# Fitting a nanobody to ZapC

The target is the cell division protein ZapC from Aliidiomarina: MRAITPWFWQFDKEHGQLELHMGEVHFAIAYKRRLLQQNLPSKRAFSISDARVYQETADYLEEYSTLNVNEQLLAAIHVAAVSAFAKPAMPQSWYFKFGDIESWPPEYRACCLDSGLQLGEFLIIEQDDRSSLCLLLDEKMELSPAKELRRFDIIKVLNDRLLESNNHPFPKASDIHSLA

The starting binder is a nanobody: QVQLVESGGGSVQAGGSLRLSCAASGNLLFFLTWGWFRQAPGKEREGVAALNAMYGDTYYADSVKGRFTVSLDNAKNTVYLQMNSLKPEDTALYYCAASRRYEPLQRYLGSSNKYWGQGTQVTVSA

The two are predicted to dock like this:
Amino acid sequence: MRAITPWFWQFDKEHGQLELHMGEVHFAIAYKRRLLQQNLPSKRAFSISDARVYQETADYLEEYSTLNVNEQLLAAIHVAAVSAFAKPAMPQSWYFKFGDIESWPPEYRACCLDSGLQLGEFLIIEQDDRSSLCLLLDEKMELSPAKELRRFDIIKVLNDRLLESNNHPFPKASDIHSLA
Amino acid sequence: QVQLVESGGGSVQAGGSLRLSCAASGNLLFFLTWGWFRQAPGKEREGVAALNAMYGDTYYADSVKGRFTVSLDNAKNTVYLQMNSLKPEDTALYYCAASRRYEPLQRYLGSSNKYWGQGTQVTVSA
């Protein structure tokens, strides 16, 4: 006998809203419908794959972010939702200044982007050799006078825009020497 | 900061029942695994019951199977341990624990957890 009803994702067609259901409560995932894949099932189990994405993300943010525990967990749920349901995005790199990092180390999921108006801290959700899908960790970030991101919004950028995060800085030459 | 607070302990005669509660602080807690542990005087802490929040699966130590039931109320961020047919051997300080990791529940009863309660005393007299 199960202690509670299993978790599941549900797409509320009436409100155009993705939801995570946890027993008799649910949580709304505030991504616009156009960001989500066309063939959303009305209901889908919260899978082992979703759980893995969630726990790996929460563990990383505990170590390498300034988010509190609730924000870490909310971020991890949003990453699981994006990984499961978001459709491919096109890069929108024109908002951001060029960085100077030639080869991004894949274990560093934290990064910064510089809009020229503001530096923002992001989490890399997905990455290939050319581009990264990034999720904003700050409460908000101004990209231009007409464009603002809010916490957990996603944006895809070419990798030549990525900057080192303040929360997970690359090791310095002196630090490498002192590591046994 | 997350805090786990146990309540519901007390004294009861053998054959009686108690219900322990463990409330988590904070508005939203997506812990994947919850557990109850106990420590009798002079003994090592042992796992009693575990629950997977995502799937509703439960696991119990052999010594408590059929007598104890673990459950979770997500709306209240509270896990419960219903203890029936209590025996003097059940006398212990009972702790709840929570984990952000998914683990097989048998293995979880031996794992190191980051979020622990302070404990609530259960005393069962003959």

The site on ZapC takes in an N-terminal loop from Arg2 to Trp7, strand residues including Met22 and Phe27, a loop carrying Phe46 and Ser47, and helical surfaces between Ile48 and Ile77. Residues are numbered sequentially along each chain, without an antibody numbering scheme, and every substitution is in the binder. All structures and outcomes here are predictions from modelling, not measurements.

## CDR1 and CDR2 at the target's aromatic residues

What does Leu32→Val do in CDR1? It is predicted to improve binding greatly, and the variant becomes the running best. Like leucine, valine rests against target Trp7 and Tyr54. Nearby, binder Asn27 gains a backbone hydrogen bond to target Asn70, and binder Leu28 and Leu29 reach target Val69 and Phe27, although some hydrogen bonds elsewhere disappear. The shorter side chain may let the loop settle more closely.

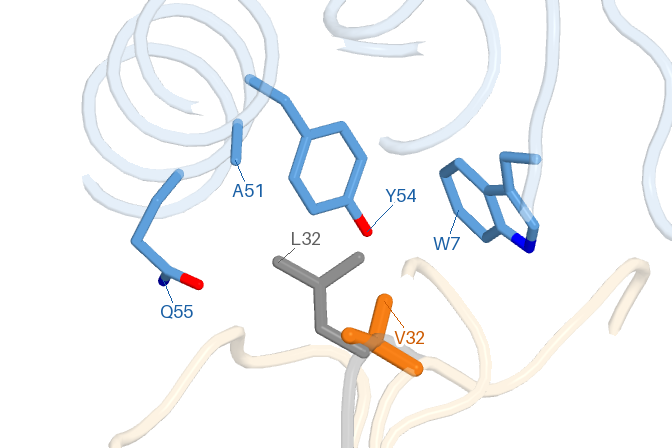
Leu32→Val near Trp7 and Tyr54, with the old side chain gray, the new one orange and target residues blue. Each close-up shows one of several predicted models, with close polar atoms joined by dashes; the text goes by what most predictions agree on, which may be fewer bonds.

How does Ala53→Asp fare in CDR2? The variant scores far below the running best and is dropped. Alanine's backbone hydrogen-bonds to target Trp7, whereas aspartate only grazes the target from Ile4 to Trp7. Binder Phe30 also loses target Trp7 and Tyr54. A larger, charged group probably fits poorly where the backbones approach.

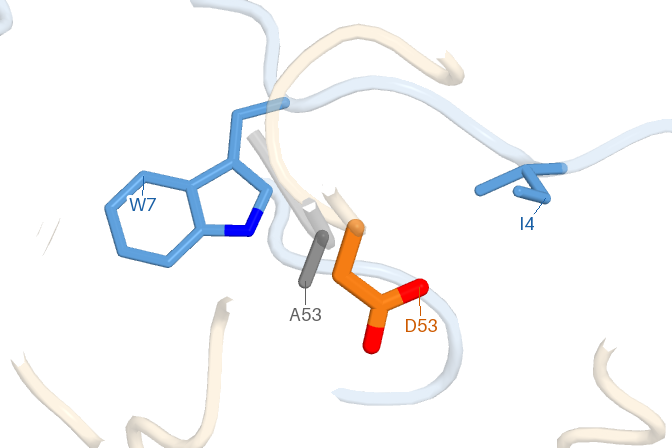
Ala53→Asp beside target Ile4 and Trp7.

What follows from Leu29→Thr in CDR1? By the model, this variant is much less likely to bind, so leucine stays. Leucine lies against target Phe27, Asn70 and Leu74, with a backbone hydrogen bond to Asn70. The threonine variant has no reliably placed complex to inspect, but a shorter, polar side chain plausibly serves this oily patch badly.

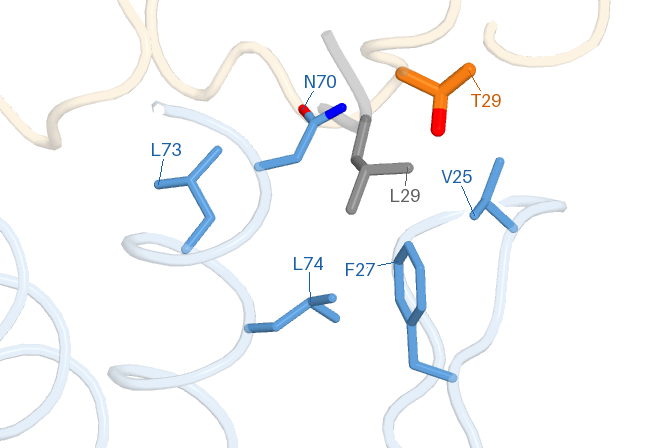
Leu29→Thr with target Phe27, Asn70 and Leu74.

And Met54→Tyr in CDR2? The variant is expected to be a far weaker binder and is set aside. Methionine pairs its backbone with that of target Trp7 and nestles among target Trp7, Phe46, Ala51 and Tyr54. With tyrosine, the model cannot settle on a binding arrangement. Perhaps a rigid ring cannot occupy the space that a flexible chain fills.

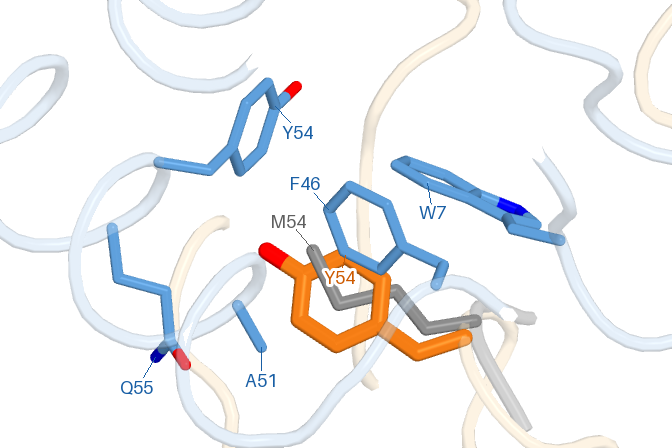
Met54→Tyr among target Trp7, Phe46, Ala51 and Tyr54.

## CDR3 and the helical face

What is the effect of Phe31→Met + Arg100→Phe, in CDR1 and CDR3? Predicted binding is essentially unchanged, and the running best stands. Position 31 hardly engages the target either way. Phe100 gives up arginine's salt bridge to target Glu62 and hydrogen bond to target Gln72, but keeps the backbone bond to target Tyr54 and the packing on target Val69 and Leu73. Those polar side-chain contacts may be dispensable, though the paired substitution could mask a cost.

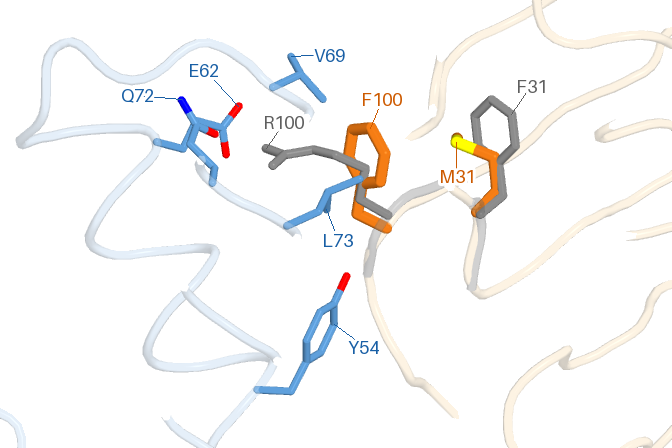
Arg100→Phe and Phe31→Met, shown with target Tyr54, Glu62, Val69, Gln72 and Leu73.

Where does Pro104→Gln + Tyr108→Phe, both in CDR3, leave the design? It scores above the running best and takes its place. Neither position touches the target consistently, before or after. Framework Asn74 of the binder gains a hydrogen bond to the backbone of target Met22, but the contacts offer no direct explanation, and neither substitution can be credited alone.

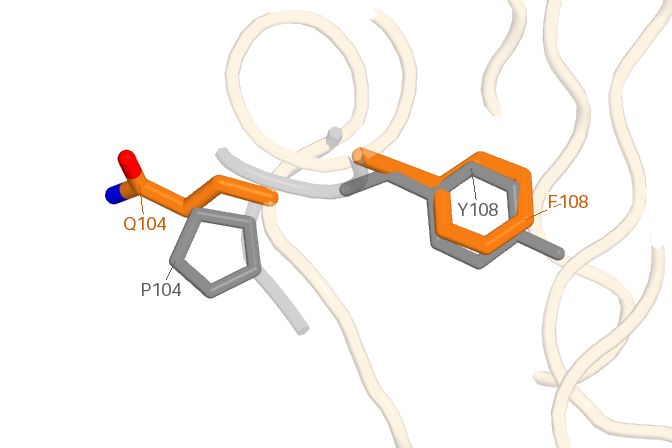
Pro104→Gln and Tyr108→Phe, with no target residue close enough to be drawn.

What happens with Tyr102→His in CDR3? The variant scores level with the running best, and tyrosine is retained. Both residues hydrogen-bond to target Gln55 through their backbone, which may explain why the ring can change. CDR2 loses contacts with target Ala3 and Ser47 at no apparent cost.

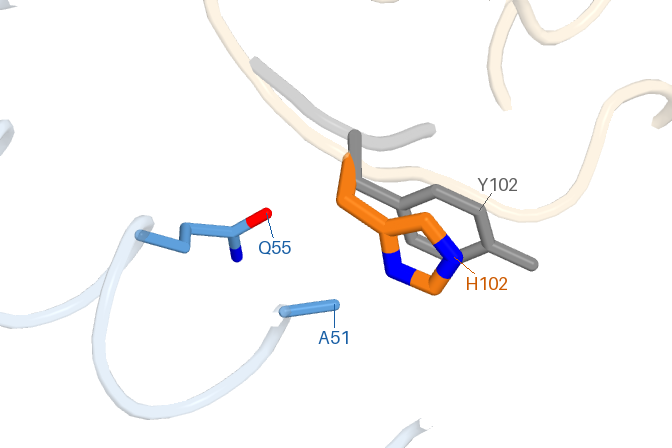
Tyr102→His near target Ala51 and Gln55.

## CDR1 and the flank of CDR2

How does Asn27→Glu in CDR1 compare? It is predicted to impair binding and is not adopted. The backbone hydrogen bond to target Asn70 survives, so the contacts leave the decline unexplained. Adding negative charge near an already acidic part of the target is one possible cause.

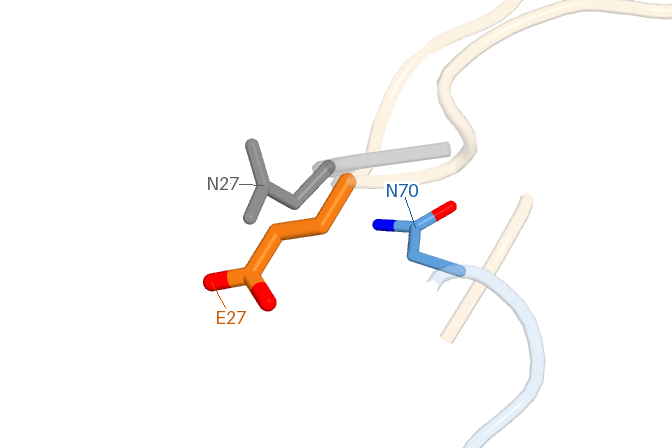
Asn27→Glu beside target Asn70.

What comes of Phe30→Leu in CDR1? The variant scores far below the running best, so phenylalanine remains. The ring sits among target Trp7, Met22, Phe27, Tyr54 and Leu73, while leucine reaches only target Val69 and Leu73. The loop rearranges, and binder Asn27 loses its bond to target Asn70. Hydrophobicity alone seems insufficient for this aromatic pocket.

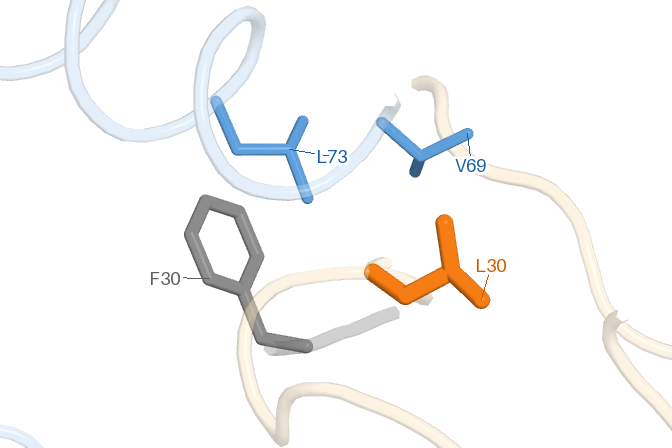
Phe30→Leu near target Val69 and Leu73, with the old binder laid onto the new pose.

What about Leu28→Trp, also in CDR1? By the model, it is far less likely to bind and is discarded. Leucine touches target Val69 and Leu73, but tryptophan keeps only Val69. Binder contacts with target Ala3 and Met22 also vanish, suggesting that the bulky ring disturbs how the whole nanobody sits.

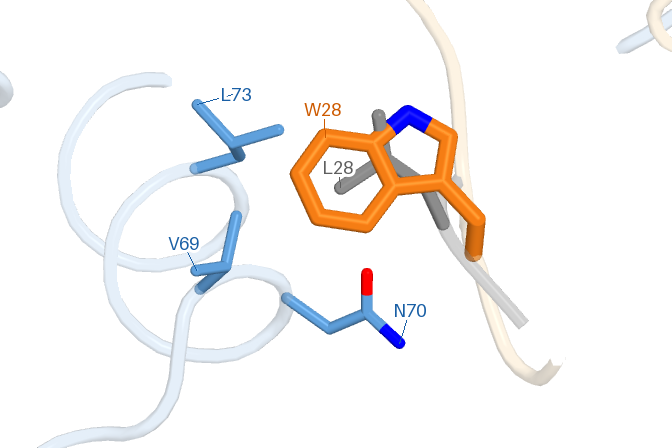
Leu28→Trp by target Val69, Asn70 and Leu73.

Which way does Leu51→Tyr in CDR2 move the prediction? The variant is expected to be a weaker binder, and the running best holds. Leucine leans on target Ala3. Tyrosine meets target Ile4 instead, and the binder's framework Leu72 loses its own contact with Ile4. The larger ring may simply displace an existing partner.

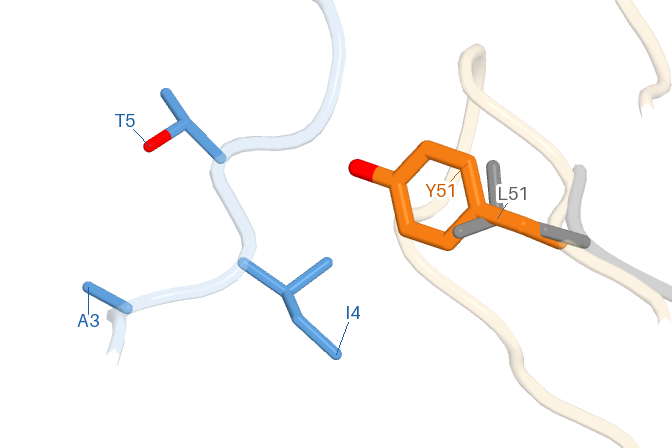
Leu51→Tyr alongside target Ala3, Ile4 and Thr5.

What does Leu29→Pro bring to CDR1? It is predicted to impair binding severely and is left behind. Proline keeps target Phe27 and reaches target Met22, but loses target Leu74 and Asn70, including the backbone hydrogen bond. Binder Phe30 also parts from target Trp7. Proline restricts the backbone and has no amide hydrogen to donate; since threonine also fares poorly, leucine's nonpolar reach probably matters too.

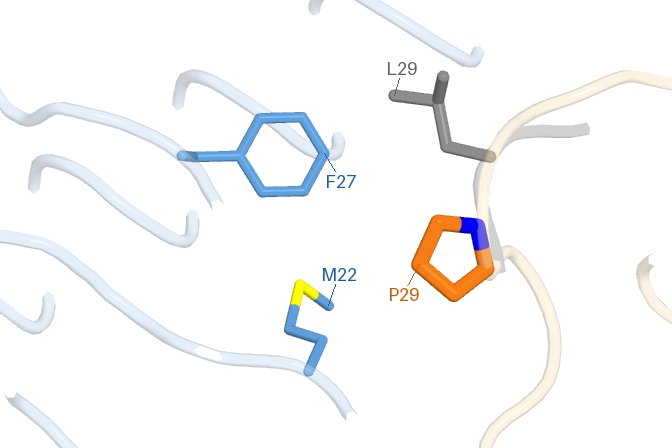
Proline from Leu29→Pro near target Met22 and Phe27, with the old binder laid onto the new pose.

## Across the three loops

How does the model judge Arg101→Ser in CDR3? The variant is about as likely to bind as the running best, which stays in place. Arginine lies along target Gln55 and forms salt bridges with target Asp59 and Glu62, whereas serine just hydrogen-bonds to Gln55. The salt bridges may add little because water competes for charged groups.

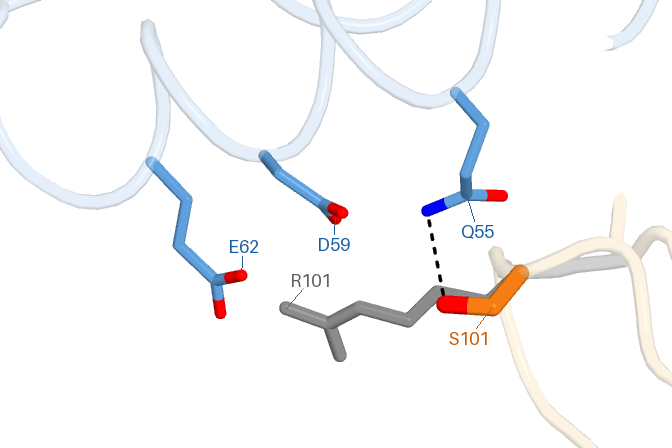
Arg101→Ser with target Gln55, Asp59 and Glu62.

What results from Phe30→Leu + Ala53→Ser, in CDR1 and CDR2? The variant is expected to be a much weaker binder, and neither substitution is kept. Ser53 preserves the backbone bond to target Trp7. Leu30 holds target Met22 and Leu73 but loses target Trp7, Phe27 and Tyr54. Phe30→Leu alone already causes a large predicted loss, so it could account for this one; serine's own effect is unknown.

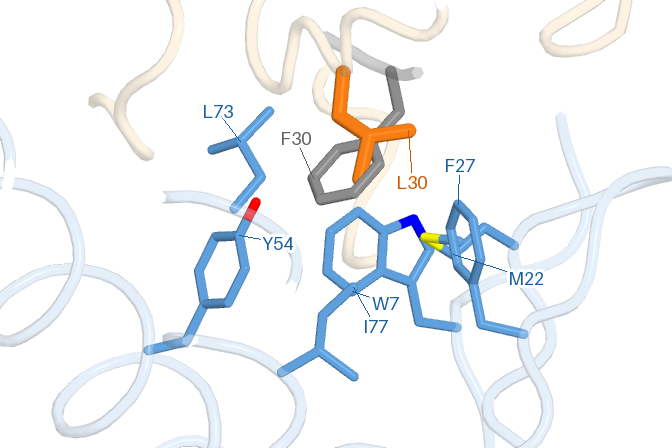
Phe30→Leu amid target Trp7, Met22, Phe27, Tyr54 and Leu73.

What is the outcome of Tyr55→Phe in CDR2? It is predicted to improve binding, and this variant becomes the running best. Tyrosine's hydrogen bonds to target Arg2 and the backbone of target Ser47 disappear. Phenylalanine keeps the packing on target Ser47, Ile48 and Ala51 and adds target Phe46, while binder Tyr102 also reaches Ala51. Without the hydroxyl, the ring probably seats better on this largely nonpolar surface.

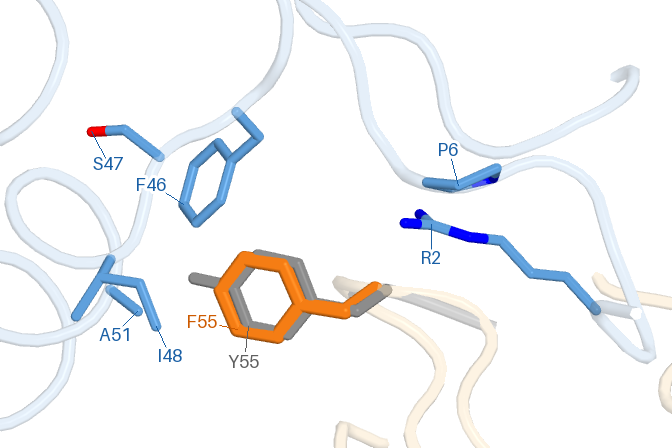
Tyr55→Phe with target Arg2, Phe46, Ser47, Ile48 and Ala51.

And Arg100→Gly in CDR3? The variant scores below the running best and is not carried forward. Glycine retains the backbone bond to target Tyr54 but loses target Glu62, Val69, Gln72 and Leu73. The earlier variant with phenylalanine here keeps the packing and scores about even, so lost bulk or extra flexibility is a likelier cause than lost charge.

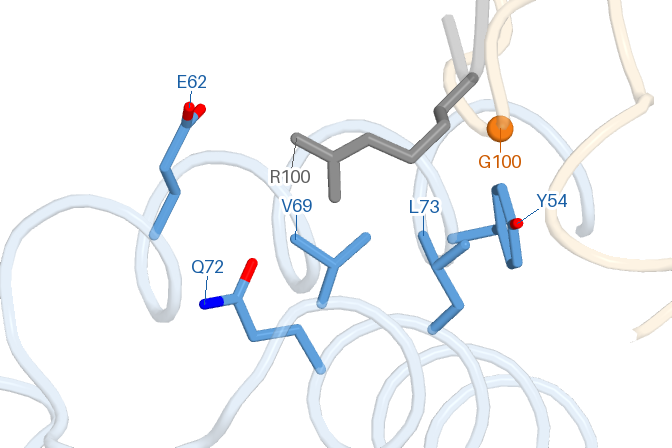
Arg100→Gly facing target Tyr54, Glu62, Val69, Gln72 and Leu73.

What does Arg101→Asn do in CDR3? Predicted binding stays about the same, and arginine is kept. Asparagine loses the salt bridge to target Asp59 but packs against and hydrogen-bonds to target Gln55. As with serine, a neutral polar residue appears sufficient.

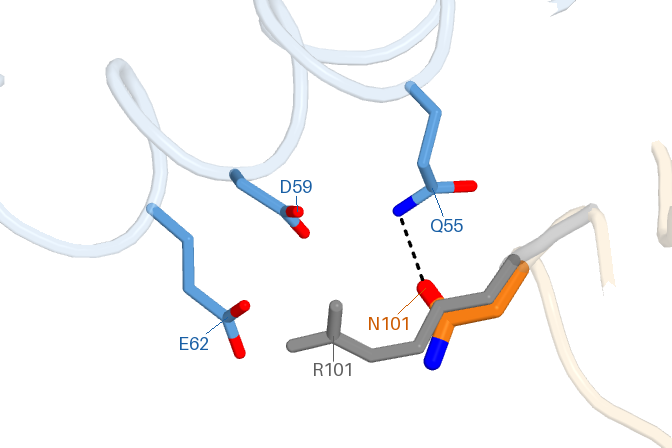
Arg101→Asn near target Gln55, Asp59 and Glu62.

How does Phe30→Val in CDR1 turn out? By the model, the variant is much less likely to bind, and it is dropped. Valine leaves the aromatic pocket and touches only target Val69, while binder Asn27 and Leu29 lose their backbone bonds to target Asn70. Together with the leucine variants, this suggests that the ring anchors the surrounding loop.

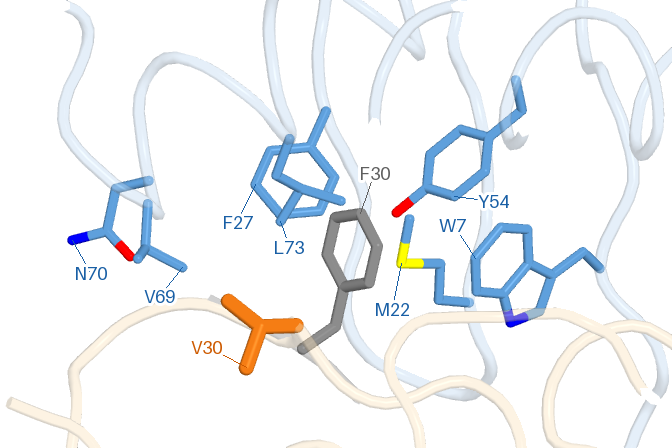
Phe30→Val with target Trp7, Met22, Phe27, Tyr54, Val69 and Leu73.

## The whole interface

The best design overall carries Leu32→Val + Tyr55→Phe + Pro104→Gln + Tyr108→Phe. It scores far above the starting nanobody, and its interface is modelled with confidence.

Its sequence is: QVQLVESGGGSVQAGGSLRLSCAASGNLLFFVTWGWFRQAPGKEREGVAALNAMFGDTYYADSVKGRFTVSLDNAKNTVYLQMNSLKPEDTALYYCAASRRYEQLQRFLGSSNKYWGQGTQVTVSA

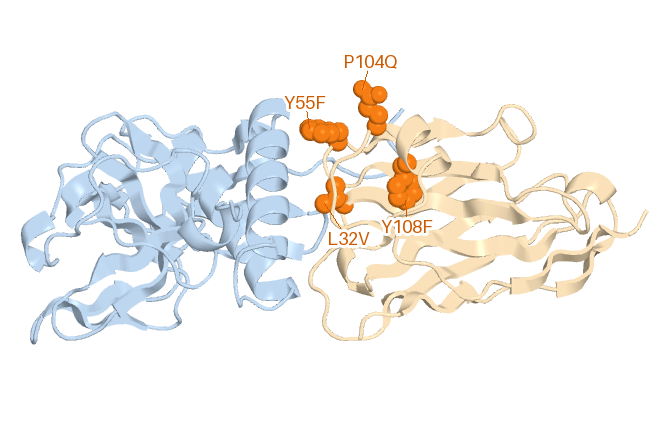
The final complex, with the target pale blue, the binder pale orange and side chains that differ from the start as orange spheres.

The predictions favor a closely fitted hydrophobic interface carried by CDR1 and CDR2. Binder position 30 calls for phenylalanine in the pocket lined by target Trp7, Met22, Phe27, Tyr54 and Leu73. Leucines at binder positions 28 and 29 cover the adjoining surface, and compact valine is preferred at 32. In CDR2, the model favors leucine at 51, small alanine at 53, flexible methionine at 54 and phenylalanine at 55. Backbone hydrogen bonds to target Trp7 and Asn70 accompany this packing.

CDR3 appears more tolerant. Binder position 100 seems to need a substantial side chain against target Val69 and Leu73, while 101 accepts neutral polar residues and 102 accepts histidine. Salt bridges to target Asp59 and Glu62 look optional.

The predictions argue against smaller aliphatic residues at binder position 30, threonine or proline at 29, bulky rings at 28, 51 or 54, acidic residues at 27 or 53, and glycine at 100.